The target is secretory immunoglobulin A-binding protein EsiB, from Alphaproteobacteria.

Target sequence: MAFDMSTAAPMVMASDVEPGDAGLDLFALGLSHATGVGAEIDYVEAHKWFNIAAMRGDEEAKLRRQELTAMMTQTQVSAAQRAAREWLQRSAN

Starting binder sequence: SSEEELVEEFRRLFEEFLERRGLEGDEVKSYSSEEELLEILKSAYAKVAEKIREENPEAGEFSASVAKSFLKEFYEFVMPVIARFRRLKRAA

Computed backbone of the complex, before any changes:
């Protein structure tokens, strides 16, 4: 009877990119969270995704991260940085 | 139409929307909250995208690349509007 209890379904983002996929478009996820289109608006989440994308070589994500940082408090930026580190740790395992 | 043409049309239509609604100036301070302003801007995104689809029926669904480009343009429009709103509300 247990249909799909263990999927821990990847967080389905309203973006056009699947969250758990290695080909995940992290920049698009950042844009979605920064604008509220395809996701709930959340600058911390957006900054997290821009940060990870930038670390993976996305130059546009670097620019958008800088712009978004200007809209955020230091506490929010710190939270986004911690979230990015935690996500990367989970993805590495 | 090519992706560049669709993105340029999105930009043009969204600029017209902002101008018509007075969202390029200090009038943004008349909104009661950032959330209300964002909902109006998101509604405009949907309307502009729909209009472009209607004008380009042969294109069908927008590709992921076009959709991403629209979202990038929308981000570029939204951030200054919100920043201005916040600045004007702090000054009030």

All structures and binding effects here are predicted rather than measured, and they may be mistaken.

## Variant 1: L71I+Y75A

Should L71I+Y75A be a priority when choosing binders to make?

Result: No, predicted binding falls sharply from the starting design, our baseline.

The binder's Leu71 rests on the target's Leu31 and Val37. Its Tyr75, on the same fourth helix, contacts target Leu31, Ala34, Thr35 and Phe50 and hydrogen bonds to the Arg64 backbone. The variant yields no reliable bound structure. Losing that large ring is a likely cause, though isoleucine may also fit poorly.

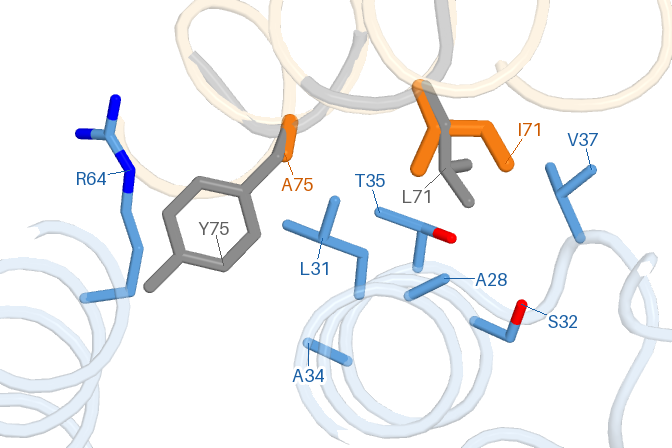
Y75A and L71I laid onto the baseline pose near target Leu31, Thr35 and Val37, with old side chains gray, new ones orange and target residues blue. In every panel, a dashed line is a polar contact in that particular model; the description keeps to bonds found in a majority of the models.

## Variant 2: F74L+R86I

Briefly, what does F74L+R86I do to binding?

Result: It greatly impairs it in the prediction.

Binder Phe74 covers target Thr35 and Val37, whereas leucine keeps only Thr35. Binder Arg86 lies against target Met71 and hydrogen bonds to its backbone, while isoleucine only grazes it. The binder shifts, and its Lys72 leaves target Phe27 and Leu31. Either mutation could be responsible.

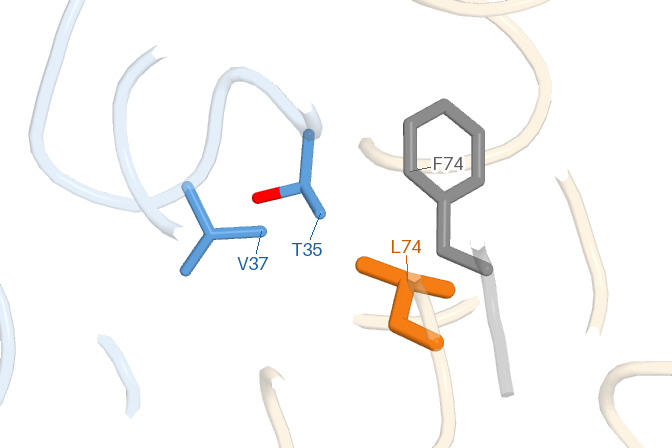
F74L beside target Thr35 and Val37, with the old binder laid onto the new pose.

## Variant 3: E34L+A83V

Is complex formation favoured or disfavoured by E34L+A83V?

Result: Strongly disfavoured, according to the model.

Glu34, on the binder's third helix, loses a faint contact with target Tyr43 on becoming leucine. Binder Val83 sits against target Met71 just as alanine does. These small differences do not explain the drop.

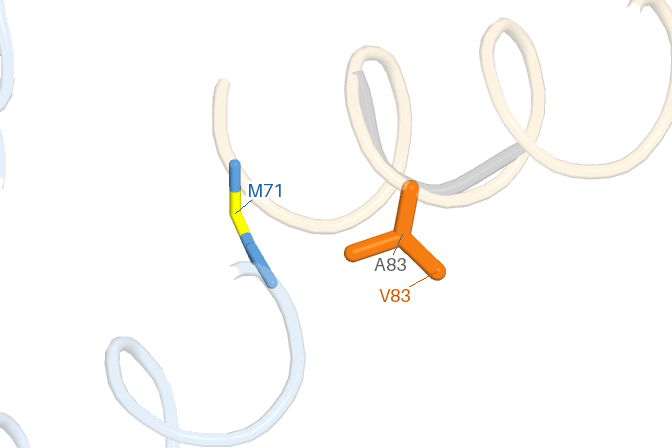
A83V beside target Met71, with the old binder laid onto the new pose.

## Variant 4: L71S+Y75F

Does L71S+Y75F make the binder less sticky toward the target?

Result: Yes, it is predicted to be less sticky.

Binder Phe75 gives up tyrosine's hydrogen bond but keeps its packing partners and adds target Glu67 and Leu68. Binder Ser71 retains target Leu31 but loses Val37, and the pose shifts. A small polar residue on this greasy patch is the likelier liability.

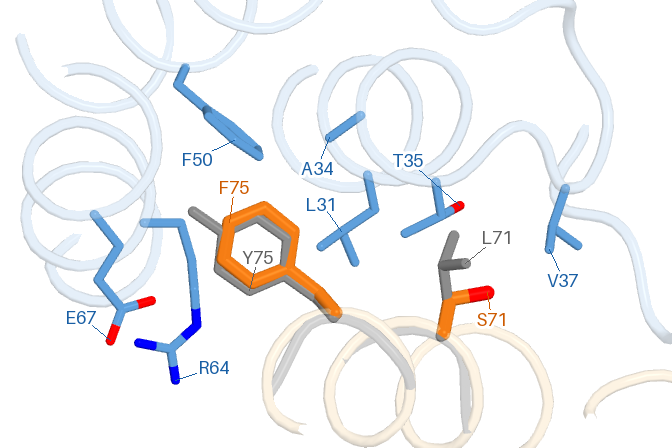
Y75F and L71S near target Leu31, Val37 and Phe50, with the old binder laid onto the new pose.

## Variant 5: K29R+Y45F+K68Y

Should K29R+Y45F+K68Y move up the list of binders to make?

Result: No, move it down; computed binding falls steeply.

Binder position 29 makes no lasting contact either way, and Phe45 keeps tyrosine's contact with target Val37. Binder Lys68, however, pairs with target Asp25 and lies on Phe27, while tyrosine contacts Leu24 and Ala28 instead. The lost salt bridge is a plausible cost.

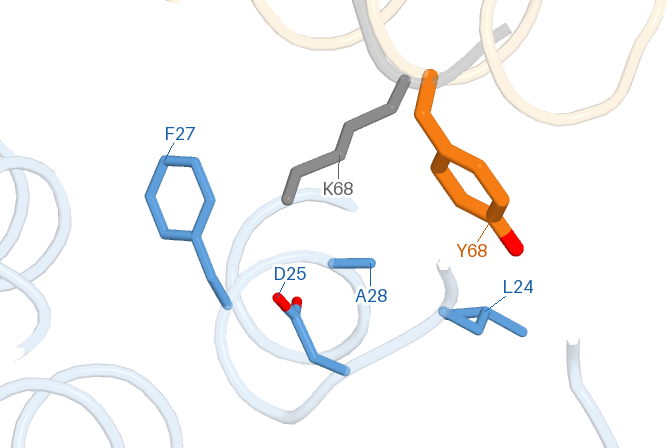
K68Y near target Leu24, Asp25, Phe27 and Ala28.

## Variant 6: L38A+L71M+F74W

In short, how does L38A+L71M+F74W affect binding?

Result: It is predicted to impair it severely.

Shrinking binder Leu38 removes its contact with target Ile41, and the bulkier Trp74 keeps target Thr35 but loses Val37. Methionine at binder position 71 preserves leucine's contacts and adds target Ser32, apparently too little to compensate.

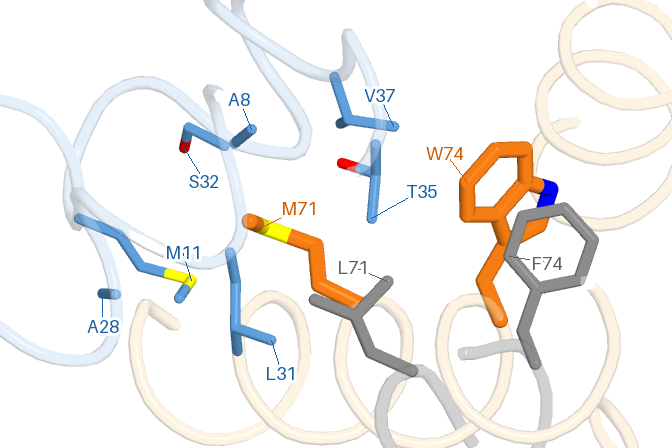
L71M and F74W near target Leu31, Ser32, Thr35 and Val37.

## Variant 7: K72E+R86Y

Does K72E+R86Y favour or disfavour the complex?

Result: It heavily disfavours the modelled complex.

Binder Glu72 still lies on target Phe27 and Leu31, but reversing the charge removes the salt bridge to Glu60 and may repel it. Binder Tyr86 touches target Met71 without arginine's backbone hydrogen bond. Both polar losses could matter, despite a new hydrogen bond from binder Glu34 to target Tyr43.

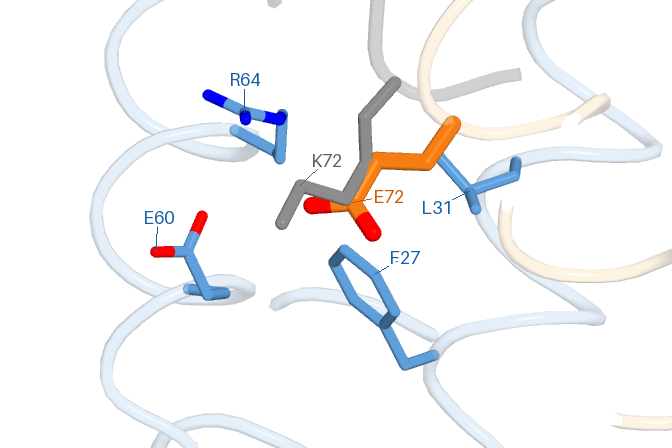
K72E near target Phe27, Leu31, Glu60 and Arg64.

## Variant 8: F74W+I82Y

With F74W+I82Y, does the binder lose stickiness?

Result: Yes, it is expected to lose a great deal.

Larger rings replace binder Phe74, on target Thr35 and Val37, and binder Ile82, on target Met71. No dependable docked arrangement emerges, so crowding is only a guess.

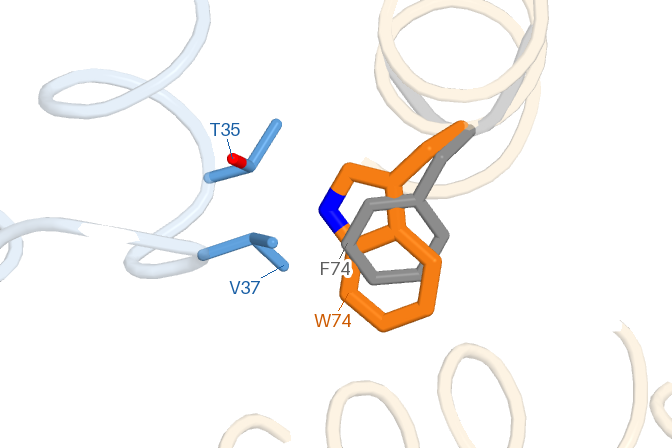
F74W laid onto the baseline pose beside target Thr35 and Val37.

## Variant 9: A67K+I82L

Does A67K+I82L deserve priority?

Result: Yes, predicted binding rises, and this becomes the baseline.

Binder Ala67 has no stable contact, but lysine reaches target Pro10, probably using the hydrocarbon stretch of its side chain. Binder Leu82 only brushes target Tyr43 and Met71, where isoleucine sits firmly on Met71. Elsewhere, binder Leu71 gains target Ser32, while binder Lys72 and Ala83 each lose a packing partner. The added reach may explain the gain, but neither mutation is tested alone.

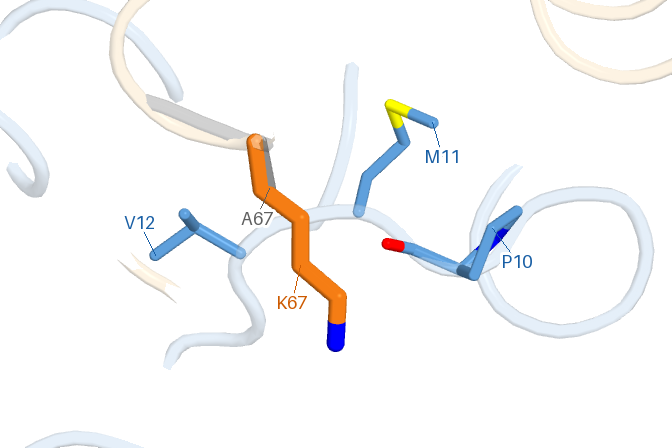
A67K near target Pro10, Met11 and Val12, with the old binder laid onto the new pose.

## Variant 10: A46T+K67V+L71F

Briefly, what does A46T+K67V+L71F mean for binding?

Result: A large predicted impairment.

In the baseline, binder Ala46 skims target Met5, Lys67 reaches target Pro10, and Leu71 nestles among target Leu31, Ser32, Thr35 and Val37. The model cannot place the variant with confidence. Valine may be too short, or phenylalanine too bulky.

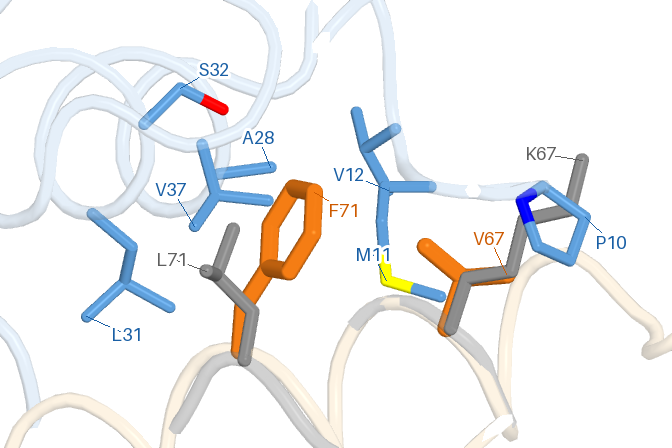
L71F and K67V laid onto the baseline pose near target Pro10, Leu31 and Val37.

## Variant 11: E39M+Y45L+L82P

Is association favoured or disfavoured by E39M+Y45L+L82P?

Result: Strongly disfavoured in the prediction.

Binder position 39 stays off the interface, Leu45 keeps the contact with target Val37, and Pro82 grazes target Met71. Proline tends to disrupt helices, which may explain why nearby binder Arg86 loses its hydrogen bond to target Met71 and binder Glu76 no longer packs against target Arg64.

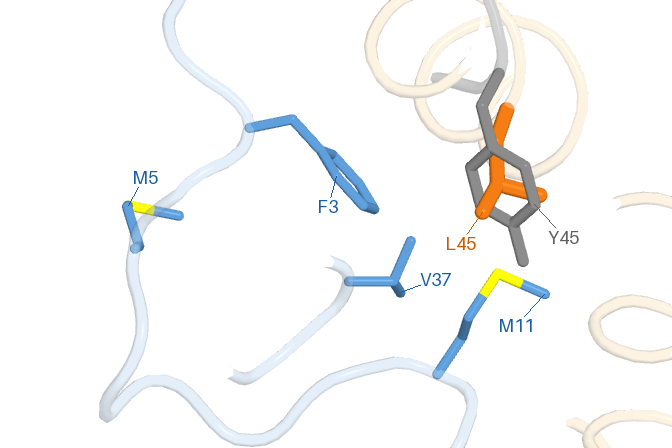
Y45L near target Phe3, Met5, Met11 and Val37.

## Variant 12: E39A+L71F

Does the binder become less sticky with E39A+L71F?

Result: Yes, far less sticky, the model suggests.

Binder Glu39 has no regular target partner, so suspicion falls on Phe71. For a second time, a variant carrying it gives no trustworthy complex. The space around target Leu31 and Val37 may not accommodate a rigid ring.

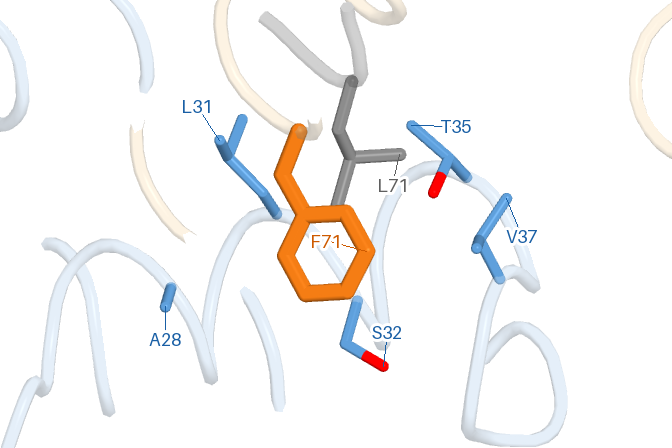
L71F near target Leu31, Ser32, Thr35 and Val37.

## Variant 13: E61Y+K67R+R86S

Should E61Y+K67R+R86S be made ahead of the baseline?

Result: No, expected binding drops sharply.

Binder loop position 61 remains out of steady contact, and Arg67 reaches target Pro10 as lysine does. Binder Ser86 loses both the packing and the hydrogen bond to target Met71, making it the likeliest cause.

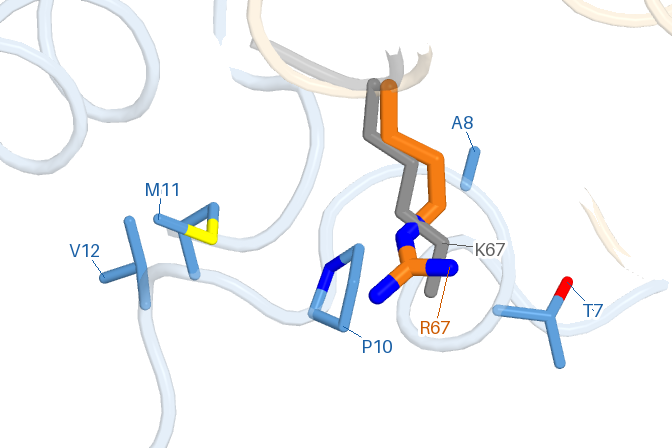
K67R near target Pro10, Met11 and Val12.

## Variant 14: E34W+Y45F+F74L

In brief, how does binding respond to E34W+Y45F+F74L?

Result: It is greatly impaired in the model.

Binder position 34 trades light touches on target Tyr43 and Met71 for light touches on Ile41 and Tyr43. Binder Phe45 keeps target Val37, and this time Leu74 keeps both Thr35 and Val37. The contacts offer no clear reason for so large a loss.

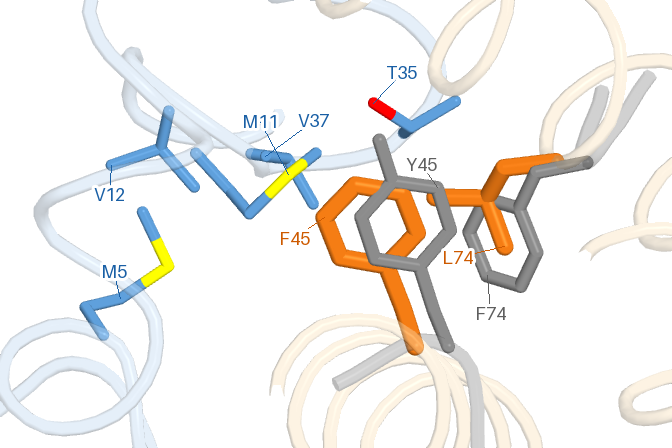
Y45F and F74L near target Thr35 and Val37.

## Variant 15: K42R+Y45M

Is complex formation helped or hindered by K42R+Y45M?

Result: Neither; the prediction is about the same, and the baseline stays.

Binder Lys42 contacts target Met5 and Gly36, while arginine contacts Gly36 and Val37 and hydrogen bonds to the Thr35 backbone. Binder Met45 only brushes target Phe3 and Val37, giving up tyrosine's firmer hold on Val37. Gain and loss may cancel.

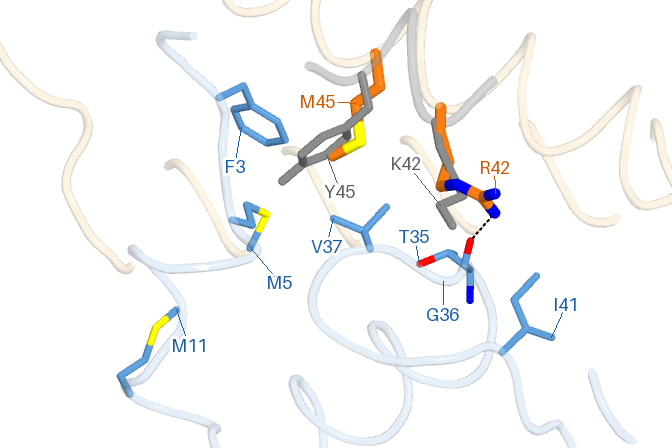
K42R and Y45M near target Thr35, Gly36 and Val37.

## Variant 16: A49I+Y75F+A83K

Is the binder less sticky with A49I+Y75F+A83K?

Result: No, it is predicted to be stickier, and all three mutations enter the baseline.

Binder Phe75 sheds tyrosine's hydrogen bonds to the backbone of target Arg64 and Leu68, but keeps its packing partners and adds Leu68. The ring therefore seems more important than the hydroxyl, which fits with serine being the problem in variant 4. Binder Lys83 settles against target Met71, which alanine only skims, and Ile49 has no lasting target contact. The credit cannot be divided among them.

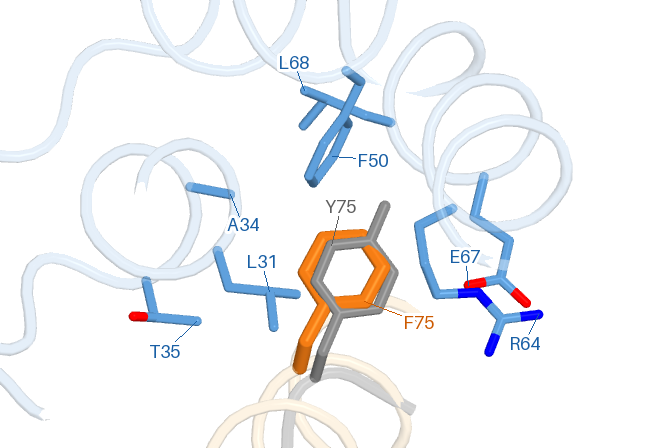
Y75F among target Leu31, Ala34, Thr35, Phe50, Arg64, Glu67 and Leu68.

## Variant 17: A64V+F75L

Is A64V+F75L worth prioritizing?

Result: No, predicted binding falls a long way.

Binder Leu75 keeps target Leu31, Ala34, Thr35 and Arg64 but loses Phe50, Glu67 and Leu68, suggesting it underfills the pocket. Binder Val64 merely adds a faint touch on target Met11 to alanine's on Asp16. Binder Lys68 also stops packing against target Asp25.

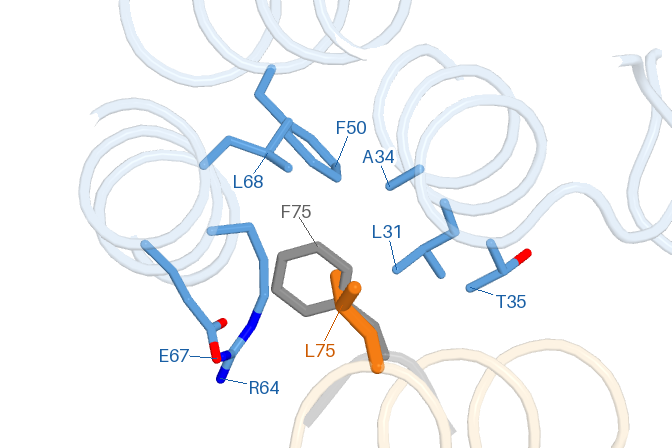
F75L among target Leu31, Phe50, Arg64, Glu67 and Leu68.

## What the target wants

The best design is variant 16, which carries A49I+A67K+Y75F+I82L+A83K and is predicted to bind far better than the start.

Final binder sequence: SSEEELVEEFRRLFEEFLERRGLEGDEVKSYSSEEELLEILKSAYAKVIEKIREENPEAGEFSASVKKSFLKEFFEFVMPVLKRFRRLKRAA

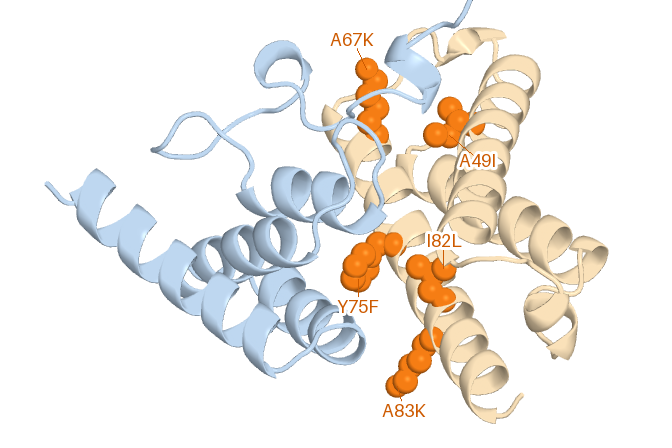
The final complex, with the target pale blue, the binder pale orange and side chains that differ from the start as orange spheres.

Every variant combines mutations, so preferences at single positions are inferences. The predictions favor a hydrophobic core on the binder's fourth helix: phenylalanine or tyrosine at 75, in the pocket lined by target Leu31, Phe50 and Leu68; Leu71 on target Leu31 and Val37; and Phe74 on target Thr35 and Val37. From the third helix, binder Leu38, Lys42 and Tyr45 cover target Ile41, Gly36 and Val37, with some apparent tolerance at 42 and 45.

Around that core, they favor complementary charges: binder Lys68, Lys72 and Glu76 opposite target Asp25, Glu60 and Arg64. Long side chains seem to suit the edges. In the final model, binder Lys67 rests on target Met11, while binder Leu82, Lys83 and Arg86 gather around target Met71, with Arg86 bonding to its backbone.

On the binder, the predictions argue against shrinking the ring at 75, replacing Leu71 or Phe74 with the residues tried here, removing the positive charges at 68, 72 or 86, and putting proline into the fourth helix.